Side-chain replacements in a minibinder against pyrimidine dimer DNA glycosylase

The starting design is a 66-residue minibinder that lays two helices against a mostly helical face of pyrimidine dimer DNA glycosylase. All structures and all effects on binding here are computed from predicted models of the interface, and none is measured.

Target sequence: MRMWLVPPSHMCRKHLLGEHVELHMLLGTLKKGKSITGFLSGGLIDPCRMYKRHGELVREMERRGYAHNSPLTEEECTEALRDYDCSTAHIDINANALELRRRCRECARLIPPEAVQS

Starting binder sequence: GLEEYTEILRDMLEDFFEDLNPEHFEDFFEEFARTFVKVINGTTDEKLVEEIAEIMRKIWKEIKSQ

Backbone model:
Amino acid sequence: MRMWLVPPSHMCRKHLLGEHVELHMLLGTLKKGKSITGFLSGGLIDPCRMYKRHGELVREMERRGYAHNSPLTEEECTEALRDYDCSTAHIDINANALELRRRCRECARLIPPEAVQS
Amino acid sequence: GLEEYTEILRDMLEDFFEDLNPEHFEDFFEEFARTFVKVINGTTDEKLVEEIAEIMRKIWKEIKSQ
């Protein structure tokens, strides 16, 4: 599971749809009480951003005309996170943009060079 | 189609290999496949879930062998 947090318009179809699926996986993991420690220590997820990020991804999917059948409510996220300390997560969005450009030619075409300078 | 699903799954698994210790990742494949089928295809078809999980195992074996 990985939350890129890069602007959804900068992500290719595969990464956009992939992160959307992974947010649902994160919600399911939290609901089952399974450990997320490895994802947190790796800087891969920020669970308290899950609801907002899901909305961002869905809006871009709608803009592109992609079908989606996966409601994710704020109430579900709040309940799943009731015992979670939001201060335990850190995601470096600029580092993620660099990694997407390095790993994926399609994302590299979508992410402007100035978005990853500094 | 199944070919497009394979491309999405390969992309996600390649990222997982680079991001995570691969030793225990296979334990998530069935749950991940079920989530993928529900979210991408809008169904709970257990036969399709099994097909997607098998595709994930084959891709993962290929990635690990590189």

The binder's first helix presents acidic side chains to the target's Arg2, Arg13, His15, Arg102 and Arg103. Its second helix lies across the target's Val21, His24 and Met25, and Leu20, in the connecting loop, meets the target's Phe39 and Leu44. Each mutant is made from, and compared with, the incumbent, the best design so far.

1. Problem: What happens when the binder's aspartate 11 changes to tryptophan? Solution: Predicted affinity decreases. Asp11, in the first helix, rests against the target's Lys14 and hydrogen-bonds to its His15. Tryptophan keeps only the Lys14 contact, and the binder's Glu31 loses its hold on the target's Met25 and Lys34. A bulky ring may fit this polar spot poorly. The starting design remains the incumbent.

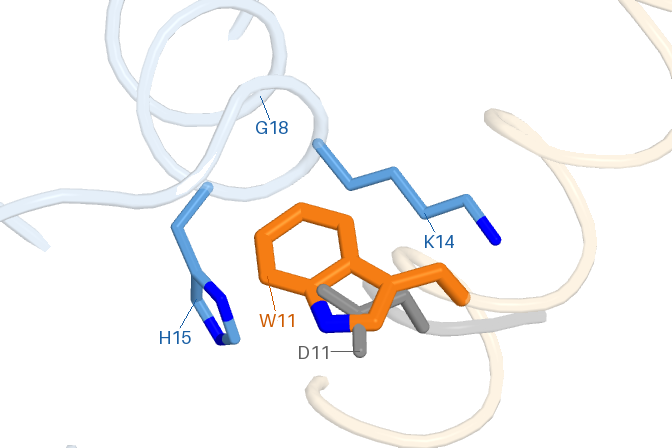
Aspartate 11 to tryptophan beside target Lys14, His15 and Gly18, with the old side chain gray, the new one orange and target residues blue. Dashes in these pictures mark polar contacts in a single prediction; only those that persist from model to model count as bonds in the text.

2. Problem: How does the binder fare with phenylalanine 32 changed to valine? Solution: The replacement is computed to be unfavorable. From the second helix, Phe32 covers the target's Val21 and Met25, whereas valine reaches only Met25. The binder's Glu31 and Ile40 also lose packing, though Ile40 gains a backbone hydrogen bond to target Asn69. The smaller side chain probably leaves this nonpolar patch underfilled, and Phe32 stays.

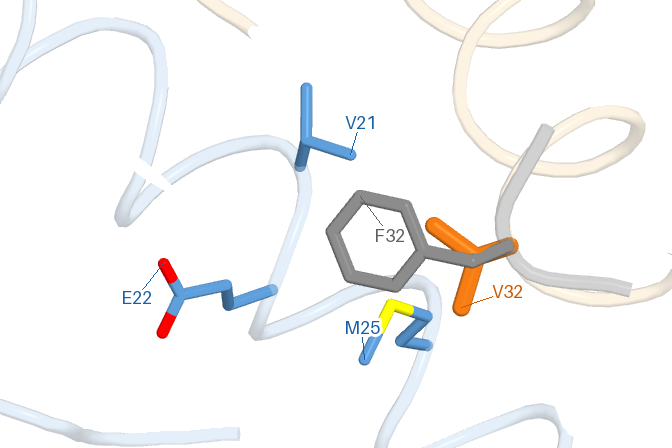
Phenylalanine 32 to valine, with target Val21, Glu22 and Met25.

3. Problem: What follows from changing isoleucine 8 to glutamine together with phenylalanine 36 to leucine? Solution: The pair is predicted to be strongly deleterious. In the incumbent, Ile8 grazes the target's Lys14 and Leu17, and Phe36 sits against its Val21. The mutant cannot be placed reliably on the target, so its contacts are unknown. Either added polarity or the lost ring could be responsible, and neither replacement is kept.

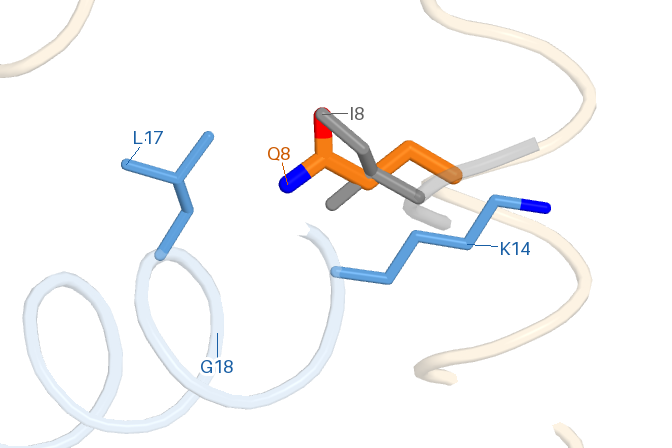
Isoleucine 8 to glutamine, with target Lys14, Leu17 and Gly18.

4. Problem: What about isoleucine 8 to tryptophan alone? Solution: This is predicted to be harmful. Where isoleucine makes only glancing contact, tryptophan presses against the target's Lys14 and Leu17 and hydrogen-bonds to the Lys14 backbone. The binder's Phe28 gains target Met25, but its Met12 loses Val21. The large ring may displace neighboring packing, a reminder that extra contacts need not improve an interface. Ile8 stays.

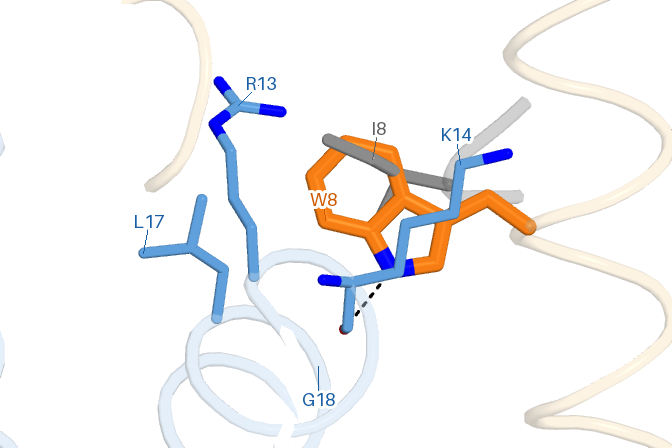
Isoleucine 8 to tryptophan, with target Arg13, Lys14, Leu17 and Gly18.

5. Problem: What is the effect of changing glutamate 18 to arginine? Solution: Predicted affinity decreases. Glu18, late in the first helix, forms salt bridges with the target's Arg102 and Arg103, despite lying near the like-charged Glu99. Arginine still touches Arg103 but now brings positive charge to both target arginines. The binder's Asp11 also loses its bond to target His15. Attraction to the arginines appears to outweigh repulsion from Glu99, and Glu18 is retained.

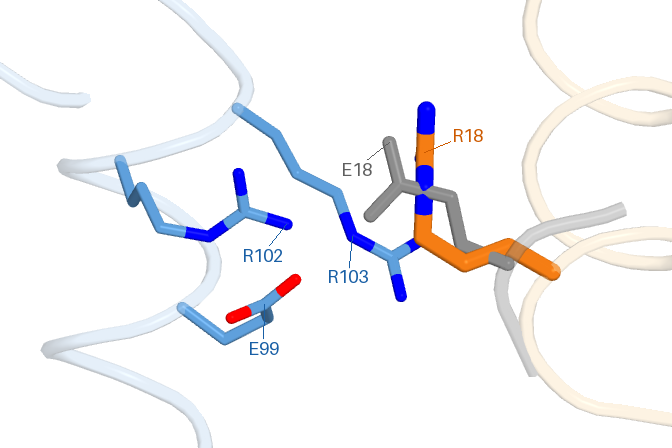
Glutamate 18 to arginine, with target Glu99, Arg102 and Arg103.

6. Problem: How does glutamate 4 to tyrosine turn out? Solution: It is computed to be unfavorable. Near the binder's N terminus, Glu4 makes a salt bridge with the target's Arg13. Tyrosine lies against that arginine and hydrogen-bonds to it, but a neutral hydroxyl is probably a poor substitute for a negative charge. Elsewhere, the binder's Phe16 gains target Met1 while Phe32 loses Val21. The incumbent stands.

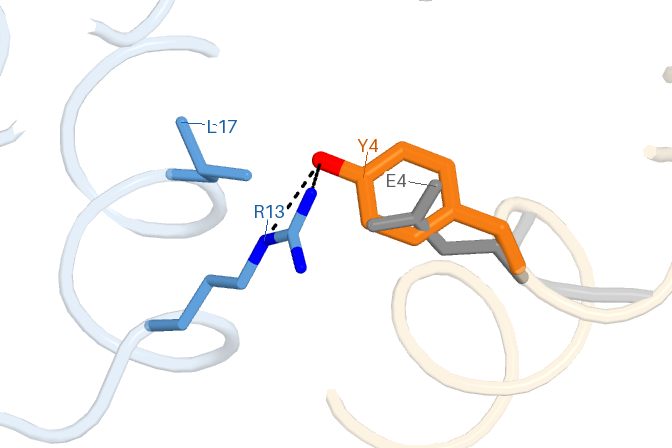
Glutamate 4 to tyrosine, with target Arg13 and Leu17.

7. Problem: What if glutamate 18 changes to aspartate and valine 39 to leucine? Solution: Predicted affinity decreases sharply. In the incumbent, Glu18 pairs with the target's Arg102 and Arg103, while Val39 nestles among its His20, Val21, His24 and Ser70. No dependable binding arrangement emerges for the mutant. A shorter acid might fall short of the arginines, or leucine might crowd its niche, but the effects cannot be separated. Both replacements are dropped.

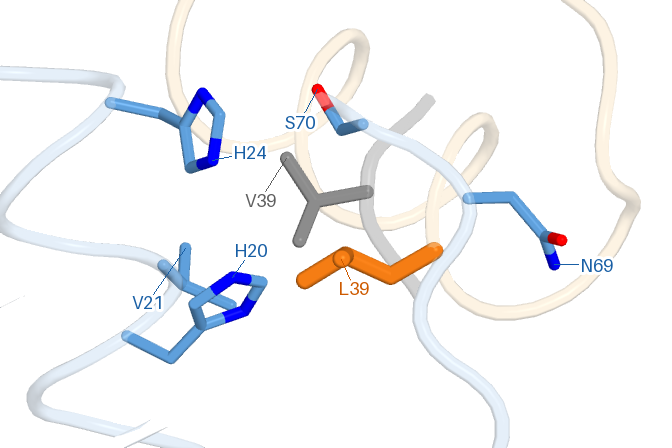
Valine 39 to leucine, with target His20, Val21, His24, Asn69 and Ser70.

8. Problem: What does glutamate 31 to alanine do? Solution: The change is predicted to be deleterious. Glu31, in the second helix, lies against the target's Met25 and Lys32 and forms salt bridges with Lys32 and Lys34. Alanine keeps no consistent contact with the target. Smaller shifts occur elsewhere, including the binder's Phe32 leaving Val21, but the missing charge beside these lysines is the likeliest cause. Glu31 stays.

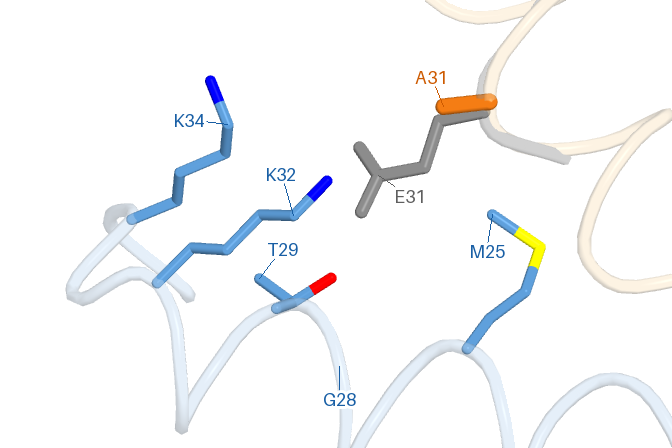
Glutamate 31 to alanine, with target Met25, Gly28, Thr29, Lys32 and Lys34.

9. Problem: How does the binder respond to aspartate 11 to asparagine plus phenylalanine 32 to tyrosine? Solution: Together they are predicted to be beneficial. Asn11 keeps the contact with target Lys14 but lacks the His15 hydrogen bond in this model. Tyr32 keeps target Met25, gives up Val21, and hydrogen-bonds to Glu22 and the backbone of Met1. An aromatic ring with a polar tip plausibly suits this border between nonpolar and polar surface, although neither replacement can be credited alone. Both enter the new incumbent.

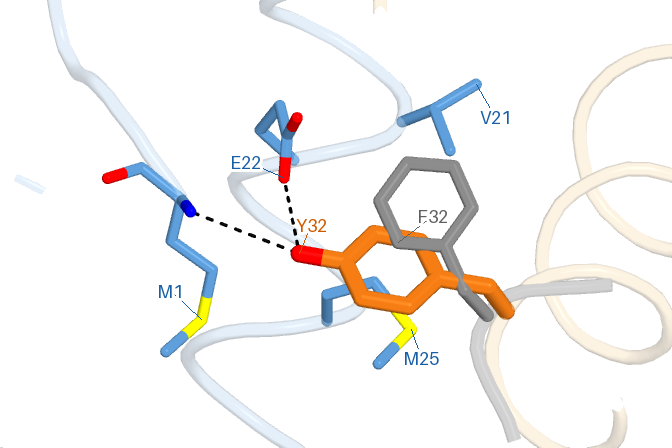
Phenylalanine 32 to tyrosine, with target Met1, Val21, Glu22 and Met25.

10. Problem: What comes of changing phenylalanine 16 to tryptophan? Solution: Predicted affinity increases. In the current incumbent, Phe16 of the first helix touches the target's Phe39. Tryptophan instead lies against target Glu22 and hydrogen-bonds to it. The binder's Tyr32 trades its own bond to Glu22 for packing against Val21 and Glu22, while Met12 loses target Val21 and Phe28 loses Lys34. The indole probably helps by both covering the acid and donating a hydrogen bond. Trp16 is carried forward.

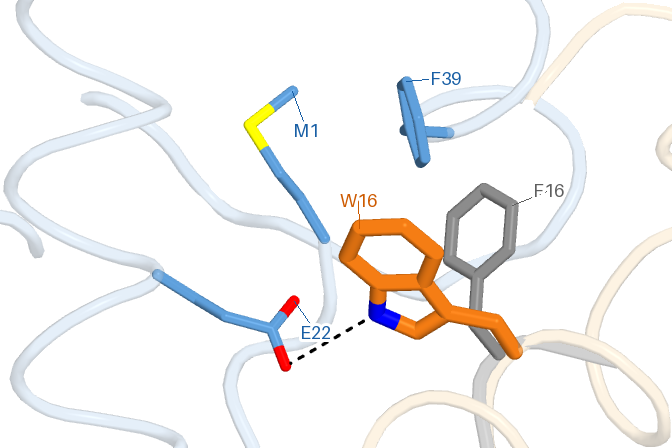
Phenylalanine 16 to tryptophan, with target Met1, Glu22 and Phe39.

11. Problem: What results from glutamate 7 to aspartate combined with aspartate 15 to glutamate? Solution: The combination is computed to be highly unfavorable. Position 7 only brushes target Lys14 either way. Glu15 preserves the hydrogen bond to target His15 and the salt bridge with Arg103, and adds packing against Arg103. However, the binder's Asn11 loses contact with Lys14, and Trp16 stops packing against Glu22. The longer acid may nudge the helix, but the contacts do not explain so large a drop or isolate its source. Neither replacement is kept.

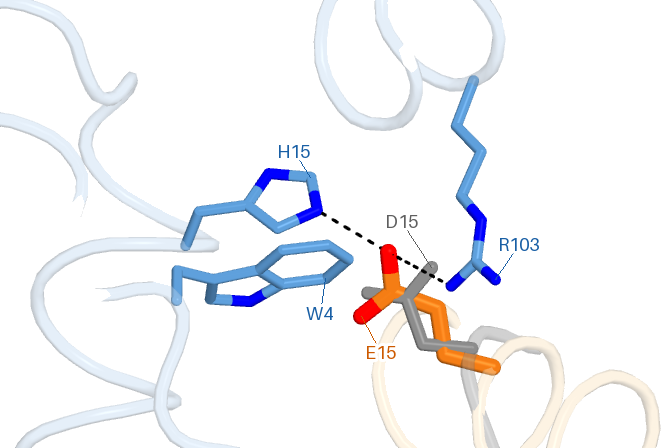
Aspartate 15 to glutamate, with target Trp4, His15 and Arg103.

12. Problem: How does aspartate 15 to glutamine compare with the incumbent? Solution: It is predicted to be very harmful. Asp15, in the first helix, links the target's His15 and Arg103. Glutamine abandons both, lying against target Arg2 and Trp4 and hydrogen-bonding to Trp4 and Glu22, while the binder's Glu7 settles against Lys14. These new contacts apparently cannot replace a short, charged link. Asp15 stays.

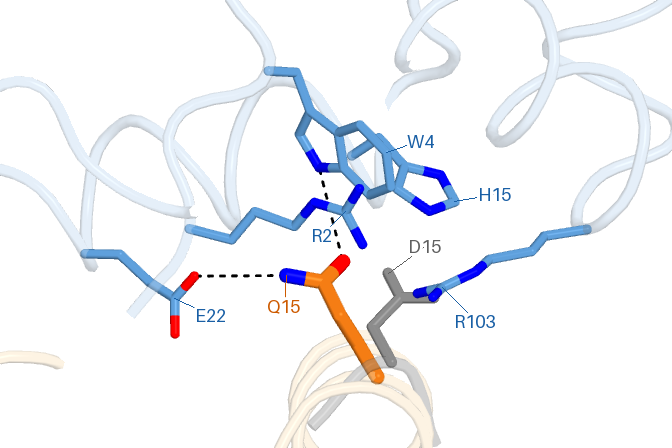
Aspartate 15 to glutamine, with target Arg2, Trp4, His15, Glu22 and Arg103.

13. Problem: What happens with aspartate 19 to glutamate and phenylalanine 36 to threonine? Solution: Predicted affinity decreases steeply. In the incumbent, Asp19 touches the target's Arg2 and Leu44 and forms salt bridges with Arg2 and Arg103, while Phe36 covers target Val21. The mutant's position on the target is too uncertain to read contacts from. A longer acid or a small polar residue in place of the ring could each be disruptive. The incumbent is unchanged.

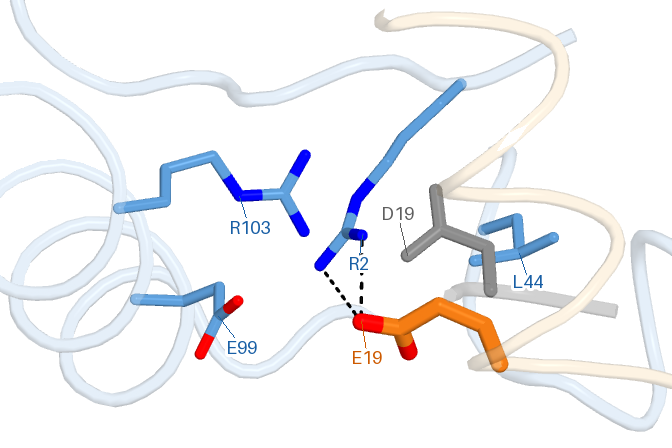
Aspartate 19 to glutamate, with target Arg2, Leu44, Glu99 and Arg103.

14. Problem: What is the outcome of aspartate 15 to threonine? Solution: The replacement is predicted to be severely deleterious. Threonine hydrogen-bonds to target Arg103 but loses the salt bridge and the bond to His15. The binder's Met12 and Trp16 gain target Met25 as Glu31 loses it, and Tyr32 slips off Val21 and Glu22. Taken with the other variants, this suggests that position 15 needs both aspartate's charge and its short reach. Asp15 is retained.

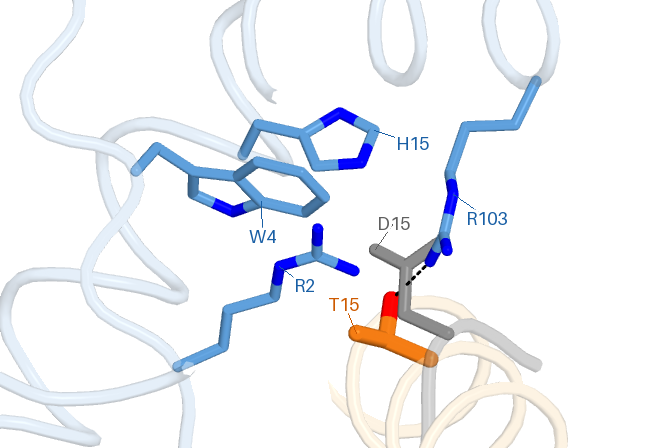
Aspartate 15 to threonine, with target Arg2, Trp4, His15 and Arg103.

15. Problem: What does changing phenylalanine 36 to tyrosine bring? Solution: It is computed to be strongly unfavorable. Both rings sit against the target's Val21, and the only other difference is a new contact between binder Glu7 and target Lys14. The contacts therefore do not explain the result, though burying a hydroxyl without a partner could be costly. Phe36 stays.

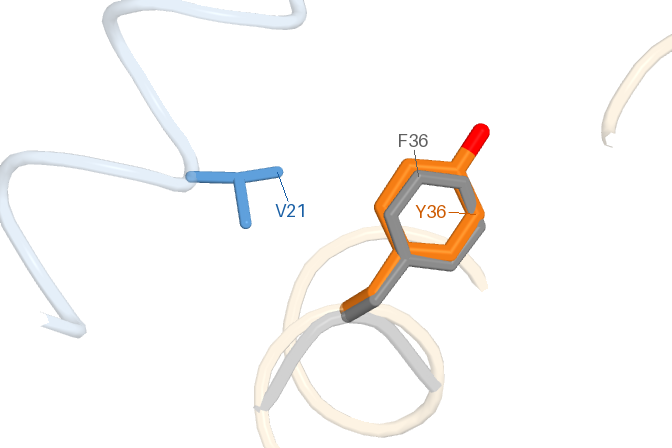
Phenylalanine 36 to tyrosine, with target Val21.

16. Problem: How does the binder fare with phenylalanine 28 changed to arginine? Solution: Predicted affinity increases greatly. Phe28, in the second helix, only skims the target's Lys34. Arginine lies along that lysine and hydrogen-bonds to the backbone of Ser35 in the same target loop. The binder's Met12 gains target Val21 and Met25, and Trp16 gains Met1, while Glu31 loses Met25 and Tyr32 loses Val21 and Glu22. A long, flexible donor seems to suit this loop despite the nearby positive charge. This mutant becomes the incumbent.

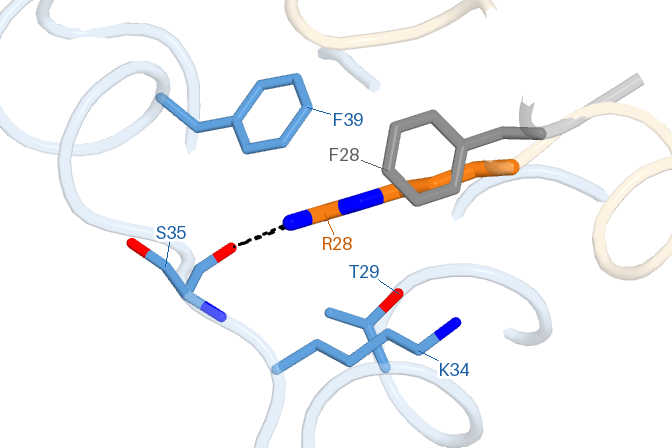
Phenylalanine 28 to arginine, with target Thr29, Lys34, Ser35 and Phe39.

17. Problem: What is the effect of glutamate 4 to aspartate? Solution: The change is predicted to be neutral. The shorter acid keeps the salt bridge with the target's Arg13. Set beside the tyrosine result, this suggests that charge matters more than length here. The incumbent keeps Glu4.

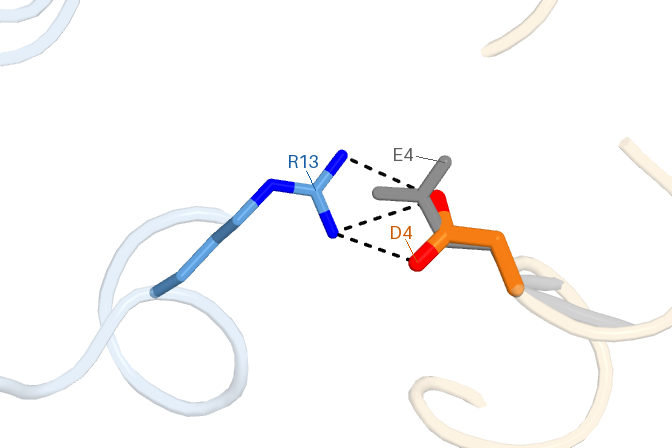
Glutamate 4 to aspartate, with target Arg13.

The best design overall is mutant 16, which carries Asn11, Trp16, Arg28 and Tyr32. It is predicted to bind far better than the starting design, and its interface is modelled with confidence. In that model, Asn11 does hydrogen-bond to the target's His15.

Final binder sequence: GLEEYTEILRNMLEDWFEDLNPEHFEDRFEEYARTFVKVINGTTDEKLVEEIAEIMRKIWKEIKSQ

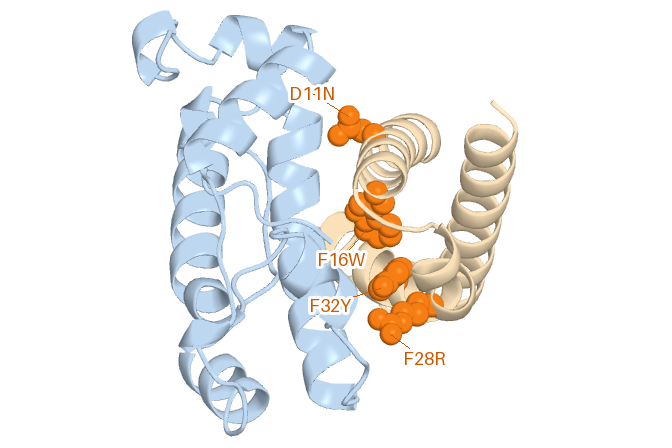
The final complex, with the target pale blue, the binder pale orange and side chains that differ from the start as orange spheres.

Against this target, the predictions favor acids facing its basic residues: glutamate or aspartate at binder position 4 for Arg13, Asp15 for His15 and Arg103, Glu18 for Arg102 and Arg103, and Glu31 for Lys34. Binder Asp19 also pairs with target Arg2 and Arg103, but is never varied alone.

The favored design covers the target's Val21, His24 and Met25 with binder Met12, Tyr32, Thr35, Phe36, Val39 and Ile40. Around that center, the predictions favor hydrogen-bond donors with substantial surface: binder Trp16 for target Glu22, and binder Arg28 for the loop at Lys34 and Ser35. Asn11 and Tyr32 are supported only as a pair.

The predictions argue against tryptophan at binder position 8 or 11, tyrosine at 4, charge reversal at 18, and small side chains at 31 or 32. They weigh most heavily against replacing Asp15 or Phe36, where even similar side chains appear in mutants with much lower predicted affinity.